Replacing side chains in a minibinder against Cas2

A phenylalanine, the only aromatic residue in the target's C-terminal strand, marked one end of the site for a 90-residue minibinder. The target was the CRISPR-associated endoribonuclease Cas2 from the Terrabacteria group. All structures and binding outcomes described here were computational predictions, and none came from an assay.

Target sequence: MNNRFMRVIVMFDLPVITEKERKIATKFRKYLLDDGFIMMQYSVYSRICKNNDDLNKHINRLKINAPKTGNIRLLQVTENQYNNIIMFSGTKKVEEDISIESLLVFE

Starting binder sequence: SKRAEIEAVLRLNKTGDYLLLFIVFEKNDDGEWNIDVDDEASNDKGEERLEEFAEELEEIDGSSDDLFEELEDLILDFFEEILEEEEEDE

The two are predicted to dock like this:
């Protein structure tokens, strides 16, 4: 039962000096949100994939939608590893007991 | 076709445990929602409870007009019950 899911984390660094570059970065962030990713922090996004086929589908979509500039990386982790991310600084999470998030997609 | 997803997580920050539900809804050709519930928990007690609850969720009528709201409410009630039980164990 454990490890049915694949939690994926997408991390990127895109140039944003010119207006064109900023529009490209904004478009990529919107694509990630529309594809079911949730922002962990600036330029770091995560989502659950049900299995290898689902993972490959999302990797293929990334290949199509990712800009050709900058650095963009995907890392797969277990949900246990994700749950145990260590926070050294930033907004203090109180006891975050329940999170329910939904996404509606038109295909 | 139309698709929806729910990711629901209960995190027990005192122990580092979690219960996770991931629900996929896909609308079939007849206009009814097909519901696929997957689950994962960090410990055996949570796993056992979550599997039973997930089976109940999959039996819900996919043609209900209030399907998403009903499911979110059921999930919230389930997680709140677990939290109350954890607070009573001293």
């Amino acid at each position: 039962m454990n490890n049915r899911f694949m939690r994926v984390i997408v991390m990127f660094d895109l140039p944003v000096i010119t207006e064109k570059e900023r529009k490209i970065a904004t478009k990529f962030r919107k694509y990630l949100l529309d594809d079911g990713f949730i922002m962990m922090q600036y330029s770091v996004y995560s989502r659950i994939c049900k299995n290898n086929d689902d993972l490959n589908k999302h990797i293929n979509r990334l290949k199509i939608n990712a800009p050709k500039t900058g650095n963009i990386r995907l890392l797969q982790v277990t949900e246990n590893q994700y749950n145990n991310i260590i926070m050294f600084s930033g907004t203090k999470k109180v006891e975050e007991d329940i999170s329910i998030e939904s996404l509606l997609v038109f295909e | 076709s139309k698709r929806a997803e729910i990711e629901a997580v209960l995190r027990l920050n005192k122990t580092g445990d979690y219960l996770l539900l991931f629900i996929v809804f896909e609308k079939n050709d007849d206009g009814e929602w097909n519901i696929d519930v997957d689950d994962e928990a960090s410990n055996d007690k949570g796993e056992e409870r979550l599997e039973e609850f997930a089976e109940e969720l999959e039996e819900i009528d996919g043609s209900s007009d209030d399907l998403f709201e009903e499911l979110e409410d059921l999930i919230l009630d389930f997680f709140e019950e677990i939290l109350e039980e954890e607070e009573e164990d001293e």

In the starting model, the binder's first strand formed backbone hydrogen bonds along the target's tail from Asp97 to Glu107, placing binder Lys2 against that phenylalanine, Phe106. The binder's second helix covered target Ile98 and Ile100, while its second and third strands met a patch around target Phe5 and Ile48. Each variant was made from the running best, initially this design, and compared with it.

Phe22Gln, in the second strand, gave a variant expected to be a much weaker binder. The ring had rested against target Phe5 and Ile48, and with glutamine no reliable binding pose emerged. A polar amide was probably a poor match for that hydrophobic patch.

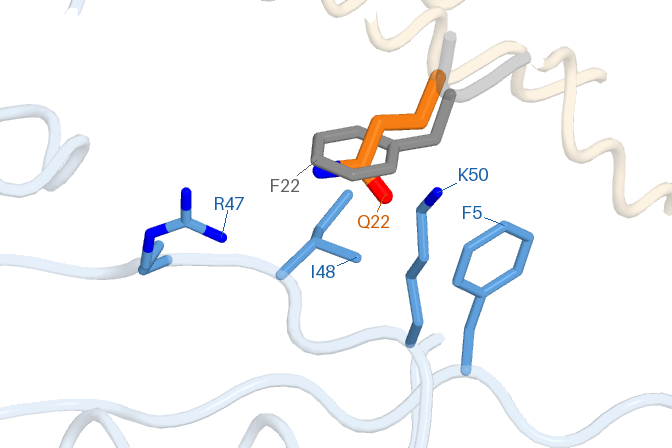
Phe22Gln, with the old side chain in gray, the new one in orange, and target Phe5, Arg47, Ile48 and Lys50 in blue. Here and below, any dashes link polar atoms that lie close in one sampled model; a bond that most other predictions lack is treated as absent in the text.

A variant combining Asp17Asn, Tyr18Trp and Glu40Ala was also expected to bind far more weakly. Binder Tyr18 had lain against target Glu79, Asn80 and Asn83, with Asp17 just grazing Asn83, and binder Glu40 had touched target Phe5. The variant could not be placed with confidence, so the responsible replacement remained unknown.

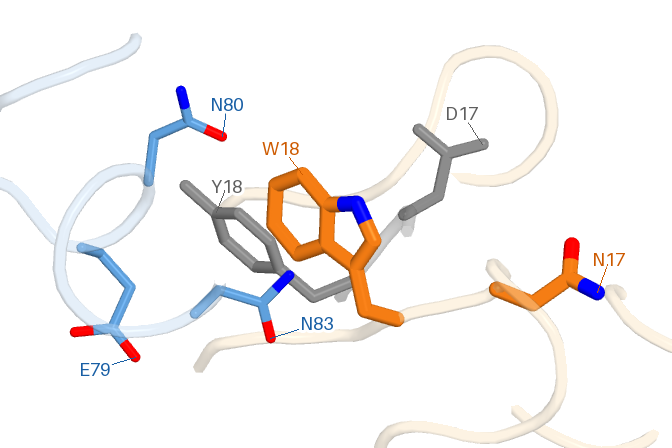
Tyr18Trp and Asp17Asn laid onto the earlier pose, beside target Glu79, Asn80 and Asn83.

Pairing Phe22Leu with Glu72Thr produced a much weaker predicted binder. Leucine kept position 22 hydrophobic but offered less surface to target Phe5 and Ile48, while threonine shortened a second-helix side chain that had reached target Ile100. Either loss could have accounted for the lack of a dependable pose.

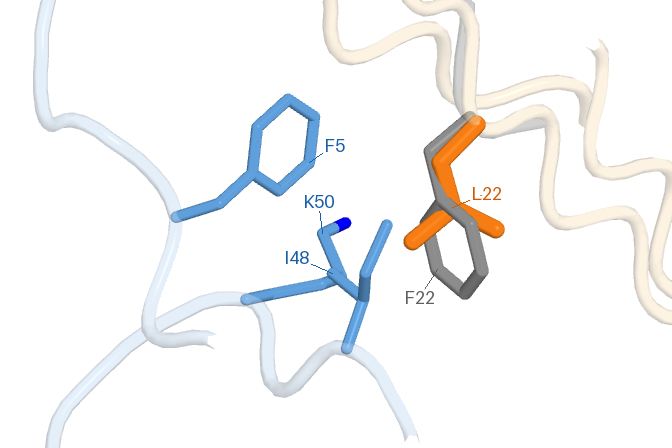
Phe22Leu laid onto the earlier pose, near target Phe5, Ile48 and Lys50.

With Glu5Gln, Glu7Ala and Phe22Trp, the design was expected to be a weaker binder. Binder Glu5 and Glu7 had formed salt bridges with target Arg47 and Arg7, respectively, which neutral side chains could not preserve. Tryptophan may also have crowded target Phe5 and Ile48, but the model was too uncertain to tell.

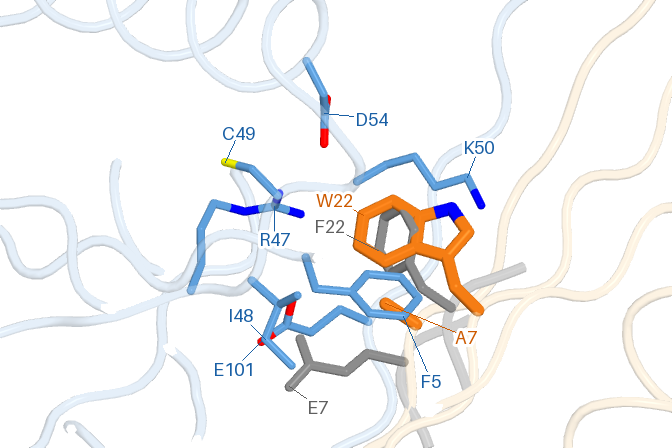
Phe22Trp and Glu7Ala among target residues including Phe5, Arg47, Ile48 and Glu101.

Lys2Leu, near the start of the first strand, was expected to make a stronger binder and became the running best. Lysine had leaned on target Phe106, whereas leucine touched both Phe106 and Leu104. Alternate residues of a strand point the same way, so these two offered a shared hydrophobic surface that plausibly suited a branched, uncharged side chain.

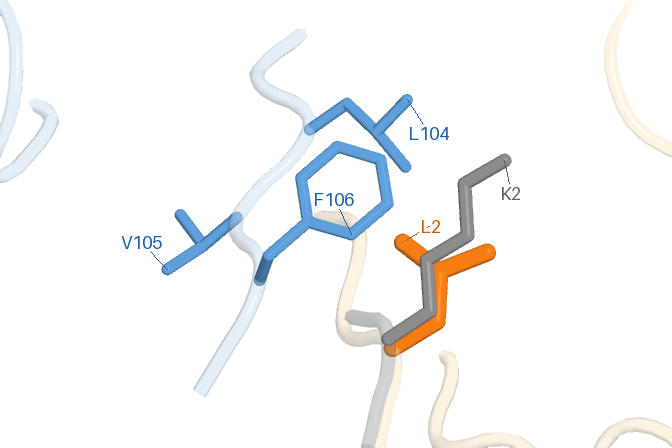
Lys2Leu beside target Leu104, Val105 and Phe106.

Adding Arg11Glu, Phe22Leu and Glu40Phe led to a far weaker predicted binder. Binder Arg11 had hydrogen-bonded to target Asn83 and, through its backbone, to Asp97. Binder Phe22 had met target Ile48 and Lys50, and binder Glu40 had met target Phe5. Without a trustworthy new pose, the charge reversal could not be separated from the packing changes.

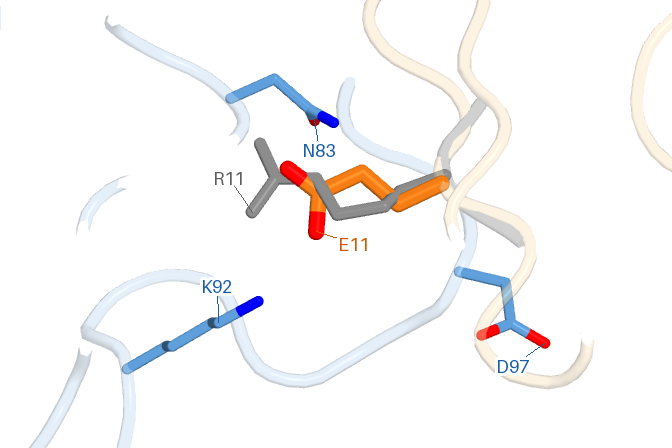
Arg11Glu laid onto the earlier pose, with target Asn83, Lys92 and Asp97.

The variant carrying Glu5Ile, Leu20Ile and Glu40Pro was expected to be a weaker binder. Its pose shifted: binder position 5 traded its salt bridge with target Arg47 for contact with Ile17, and binder position 20 moved from target Phe5, Ile48 and Glu79 to the helix bearing Arg29 and Leu33. Binder Pro40 made no stable contact, and Glu7 lost its bridge to target Arg7. Lost charge pairs may have contributed, as may proline, which lacks the backbone amide hydrogen used in strand pairing.

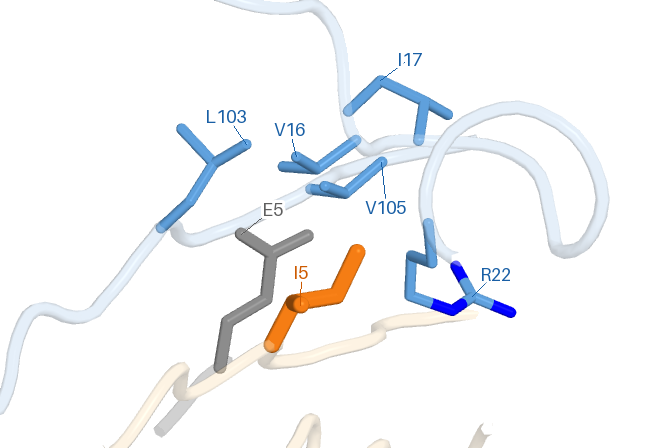
Glu5Ile with the old binder laid onto the new pose, near target Val16, Ile17, Arg22 and Leu103.

Phe68Leu and Leu83Lys, both in the second helix, yielded a stronger predicted binder and were carried forward. Binder Leu83 had only brushed target Ile98, but lysine formed a salt bridge with Asp97. Binder Leu68 reached target Ser102 and Leu104, where phenylalanine had lacked a consistent partner. Either replacement could have supplied the gain.

The pose shifted here too. Binder Glu5 exchanged target Arg47 for a hydrogen bond to Tyr42, binder Arg3 settled against target Ile17 and Val105, and binder Leu2 lost target Leu104. The first strand still paired with the tail, but the binder's sheet now faced the target helix spanning Arg22 to Asp34.

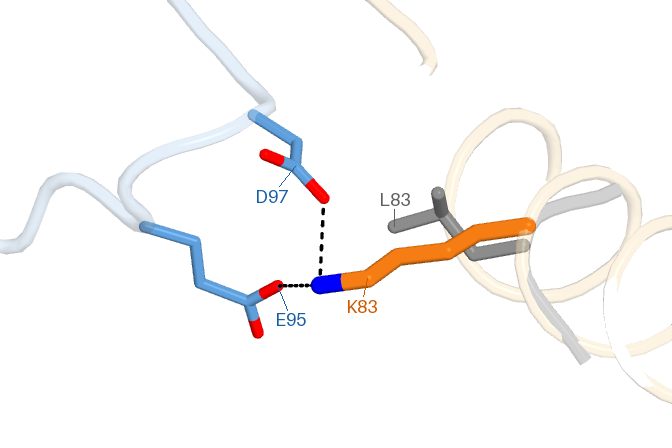
Leu83Lys with the old binder laid onto the new pose, beside target Glu95 and Asp97.

Introducing Val9Thr and Tyr18Trp gave a variant expected to be a much weaker binder. Valine had touched target Leu33 and Met39, and the more polar threonine kept only Leu33. Tryptophan retained tyrosine's hydrogen bond to target Asp34 but replaced the one to Lys30 with packing. Contacts with target Val16, Ile17 and Ile38 also slipped, although these modest changes did not readily explain so large a drop.

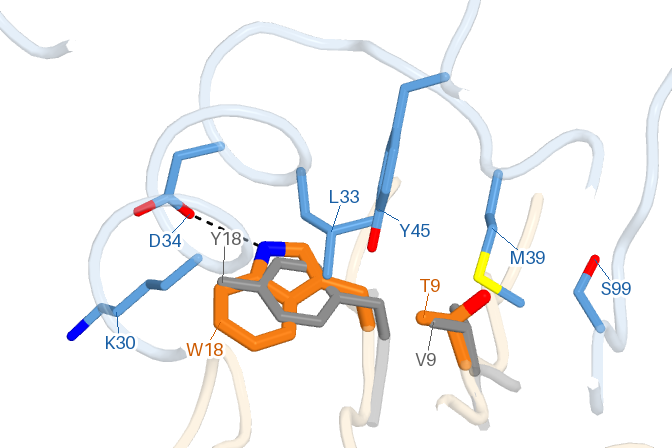
Val9Thr and Tyr18Trp with target Lys30, Leu33, Asp34 and Met39.

Asn13Pro, Tyr18Trp and Asp36Phe together were expected to make a stronger binder, and all three entered the running best. In a binder loop, Pro13 rested on target Asp97, to which asparagine had hydrogen-bonded. In the third strand, Phe36 stayed against target Arg22 without aspartate's salt bridge. Binder Trp18 again covered target Lys30, Leu33 and Asp34. A stiffer loop or broader aromatic packing may have outweighed the lost polar bonds, but no single replacement could be credited.

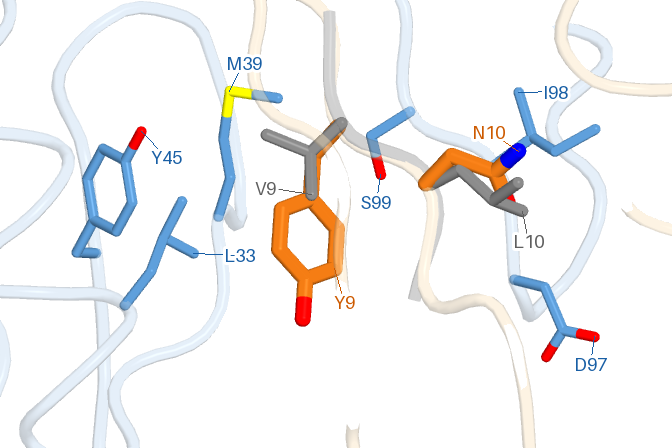
Val9Tyr and Leu10Asn laid onto the earlier pose, with target Leu33, Met39, Asp97 and Ile98.

That triple variant had been preceded by Val9Tyr with Leu10Asn, made from the same running best and expected to be a far weaker binder. Binder Val9 had fitted against target Leu33 and Met39, and binder Leu10 against target Asp97 and Ile98. No credible pose was found, perhaps because tyrosine was too bulky or asparagine too polar.

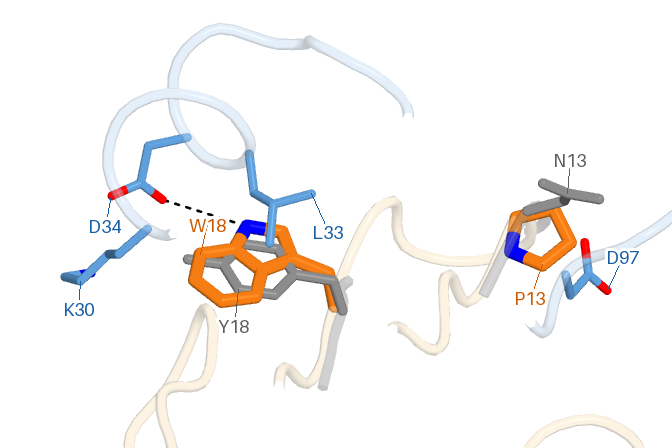
Tyr18Trp and Asn13Pro with target Lys30, Leu33, Asp34 and Asp97.

Asp29Glu with Glu40Ala resulted in a much weaker predicted binder. Binder Asp29 sat in a loop without a lasting target contact, whereas Glu40 had lain against target Lys30. Trimming that glutamate seemed the likelier cause, though the variant's placement was uncertain and Glu40Ala was never tried alone.

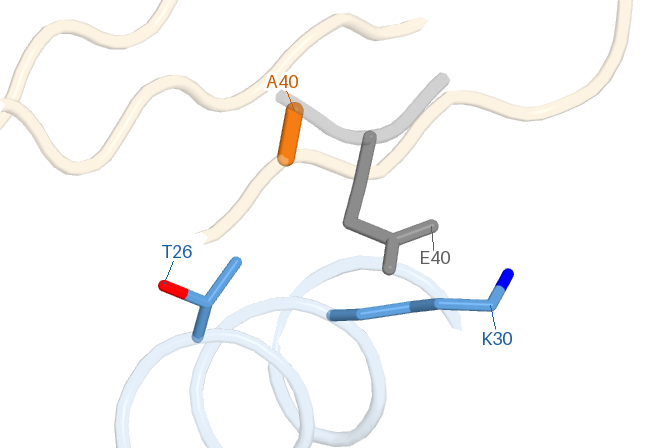
Glu40Ala laid onto the earlier pose, near target Thr26 and Lys30.

Predicted binding was essentially unchanged by Leu74Lys and Glu80Lys in the second helix, and neither was kept. Position 74 had no regular target partner before or after. Binder Glu80 had skimmed target Ile98, while Lys80 touched Glu95, but bringing opposite charges together produced no salt bridge or evident benefit.

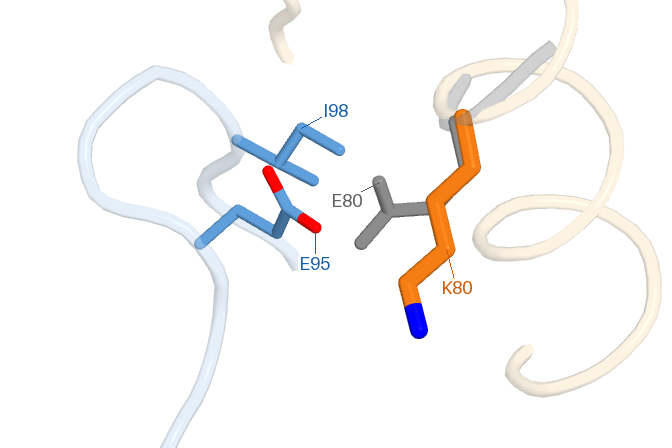
Glu80Lys beside target Glu95 and Ile98.

The Asn34Lys variant was expected to bind about as well as the running best, which stayed in place. Neither side chain at this third-strand position engaged the target steadily, so the added charge presumably had little to act on.

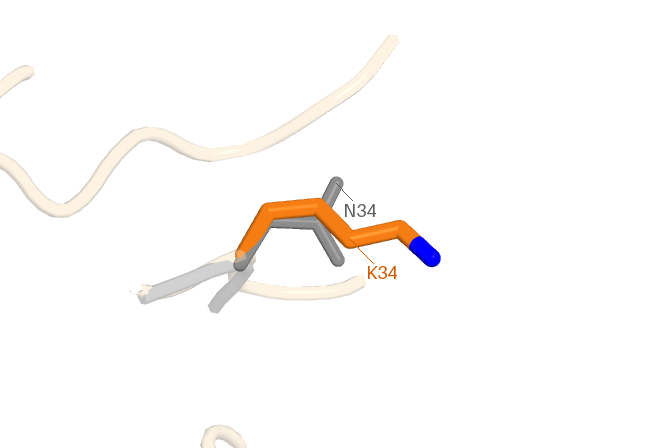
Asn34Lys, with no target residue close enough to be drawn.

Val9Thr, Asp39Tyr and Asp44Lys gave a comparable predicted binder and were not carried forward. This time Thr9 preserved valine's contacts with both target Leu33 and Met39, suggesting that its similar shape could be tolerated in some settings. Binder Tyr39 scarcely reached target Thr26, and Lys44 stayed out of the interface. Gains elsewhere, including a salt bridge from binder Glu26 to target Arg22, may have balanced losses at target Val16 and Ile17.

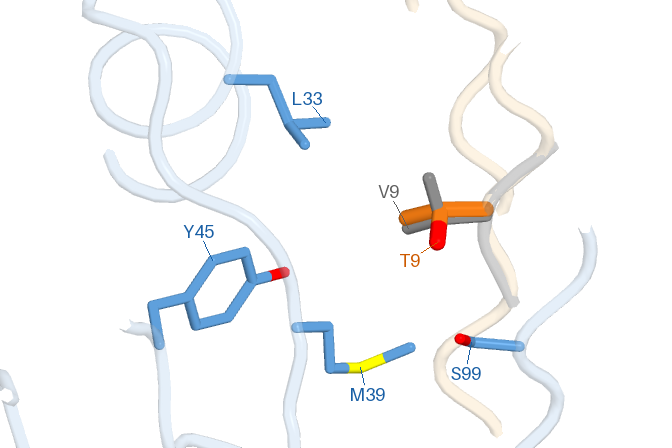
Val9Thr with target Leu33, Met39, Tyr45 and Ser99.

A far weaker binder was expected from Glu72Lys, Phe79His and Lys83Asp. Along the second helix, Glu72 had touched target Ile100 and hydrogen-bonded to Ser102, Phe79 had covered target Ile98, and Lys83 had paired with target Asp97. No reliable pose remained. Aspartate facing aspartate would plausibly have been repelled, though any of the replacements could have loosened the helix's hold.

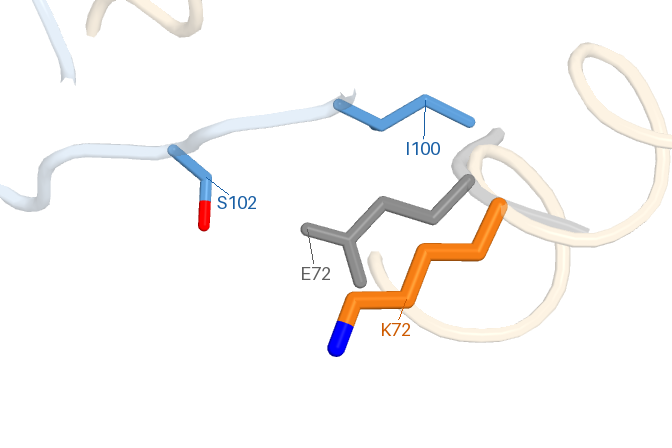
Glu72Lys laid onto the earlier pose, beside target Ile100 and Ser102.

Ala4Phe and Ala8Val, in the first strand, were expected to make a much weaker binder. Binder Ala4 had lightly touched target Leu103 and Leu104, and binder Ala8 had sat against target Ile100. The complex could not be modelled confidently, possibly because the paired strands left too little room for a larger side chain at one or both positions.

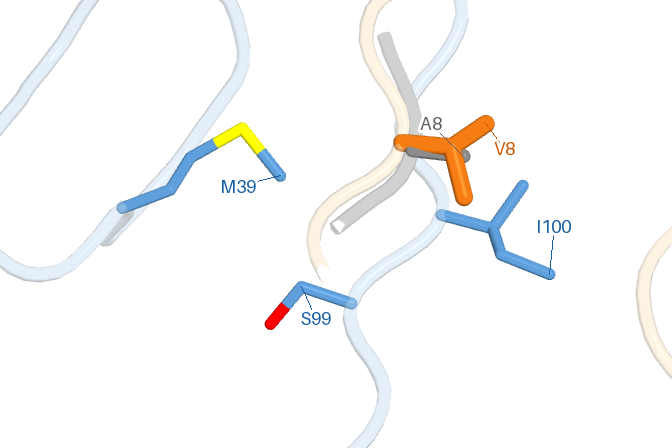
Ala8Val laid onto the earlier pose, near target Met39, Ser99 and Ile100.

The combination of Arg3Ile and Glu7Ile was predicted to bind far more weakly. Binder Arg3 had formed a salt bridge with target Glu107. Binder Glu7 had nestled against target Met39 and Tyr42, pairing with Arg29 and hydrogen-bonding to Tyr45 and the backbone of Ser43. Isoleucine could supply none of these polar side-chain bonds, which probably explained why no convincing pose was found.

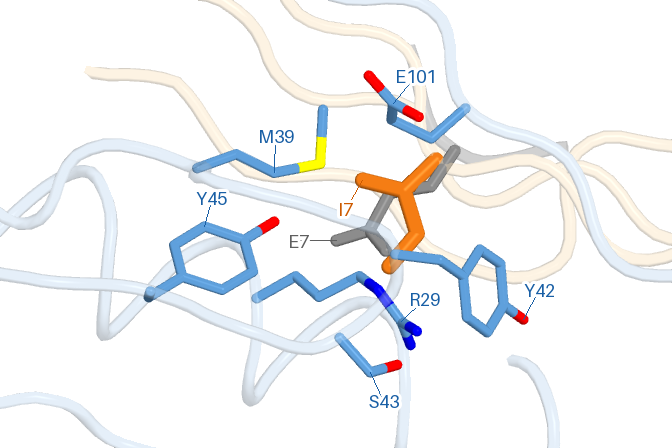
Glu7Ile laid onto the earlier pose, among target Arg29, Met39, Tyr42, Ser43 and Tyr45.

The overall best design carried Lys2Leu, Asn13Pro, Tyr18Trp, Asp36Phe, Phe68Leu and Leu83Lys. It was expected to be a much stronger binder than the starting design, and its interface was modelled with confidence.

Final binder sequence: SLRAEIEAVLRLPKTGDWLLLFIVFEKNDDGEWNIFVDDEASNDKGEERLEEFAEELEEIDGSSDDLLEELEDLILDFFEEIKEEEEEDE

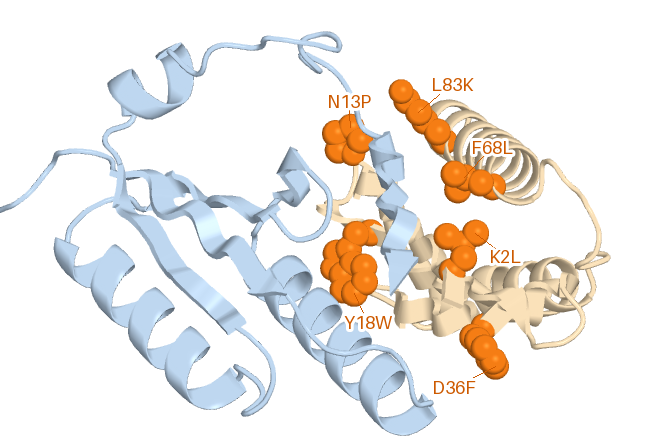
The whole final complex, with the target in pale blue, the binder in pale orange and side chains that differ from the start as orange spheres.

The predictions favored a binder whose first strand paired with the target's tail from Asp97 to Glu107. Along that strand, they favored leucine at position 2 against target Phe106, the only gain traced to a single replacement. The best model also held arginine at 3 opposite target Glu107, glutamates at 5 and 7 toward target Tyr42 and Arg29, small residues at 4 and 8, a compact branched residue at 9 and a hydrophobic one at 10.

Beside that strand, the preferred design laid aromatic side chains at binder positions 18, 22 and 36 against the target helix, with Glu40 next to target Lys30. Binder Ile75, Leu76 and Phe79 covered target Ile98 and Ile100, while binder Pro13 and Lys83 met target Asp97. The predictions argued against giving up binder Phe22 or Glu40, stripping the first strand's charges, enlarging its small residues or reversing the second helix's interface charges, although most of those warnings rested on combined replacements and Phe22 was varied only in the earlier pose.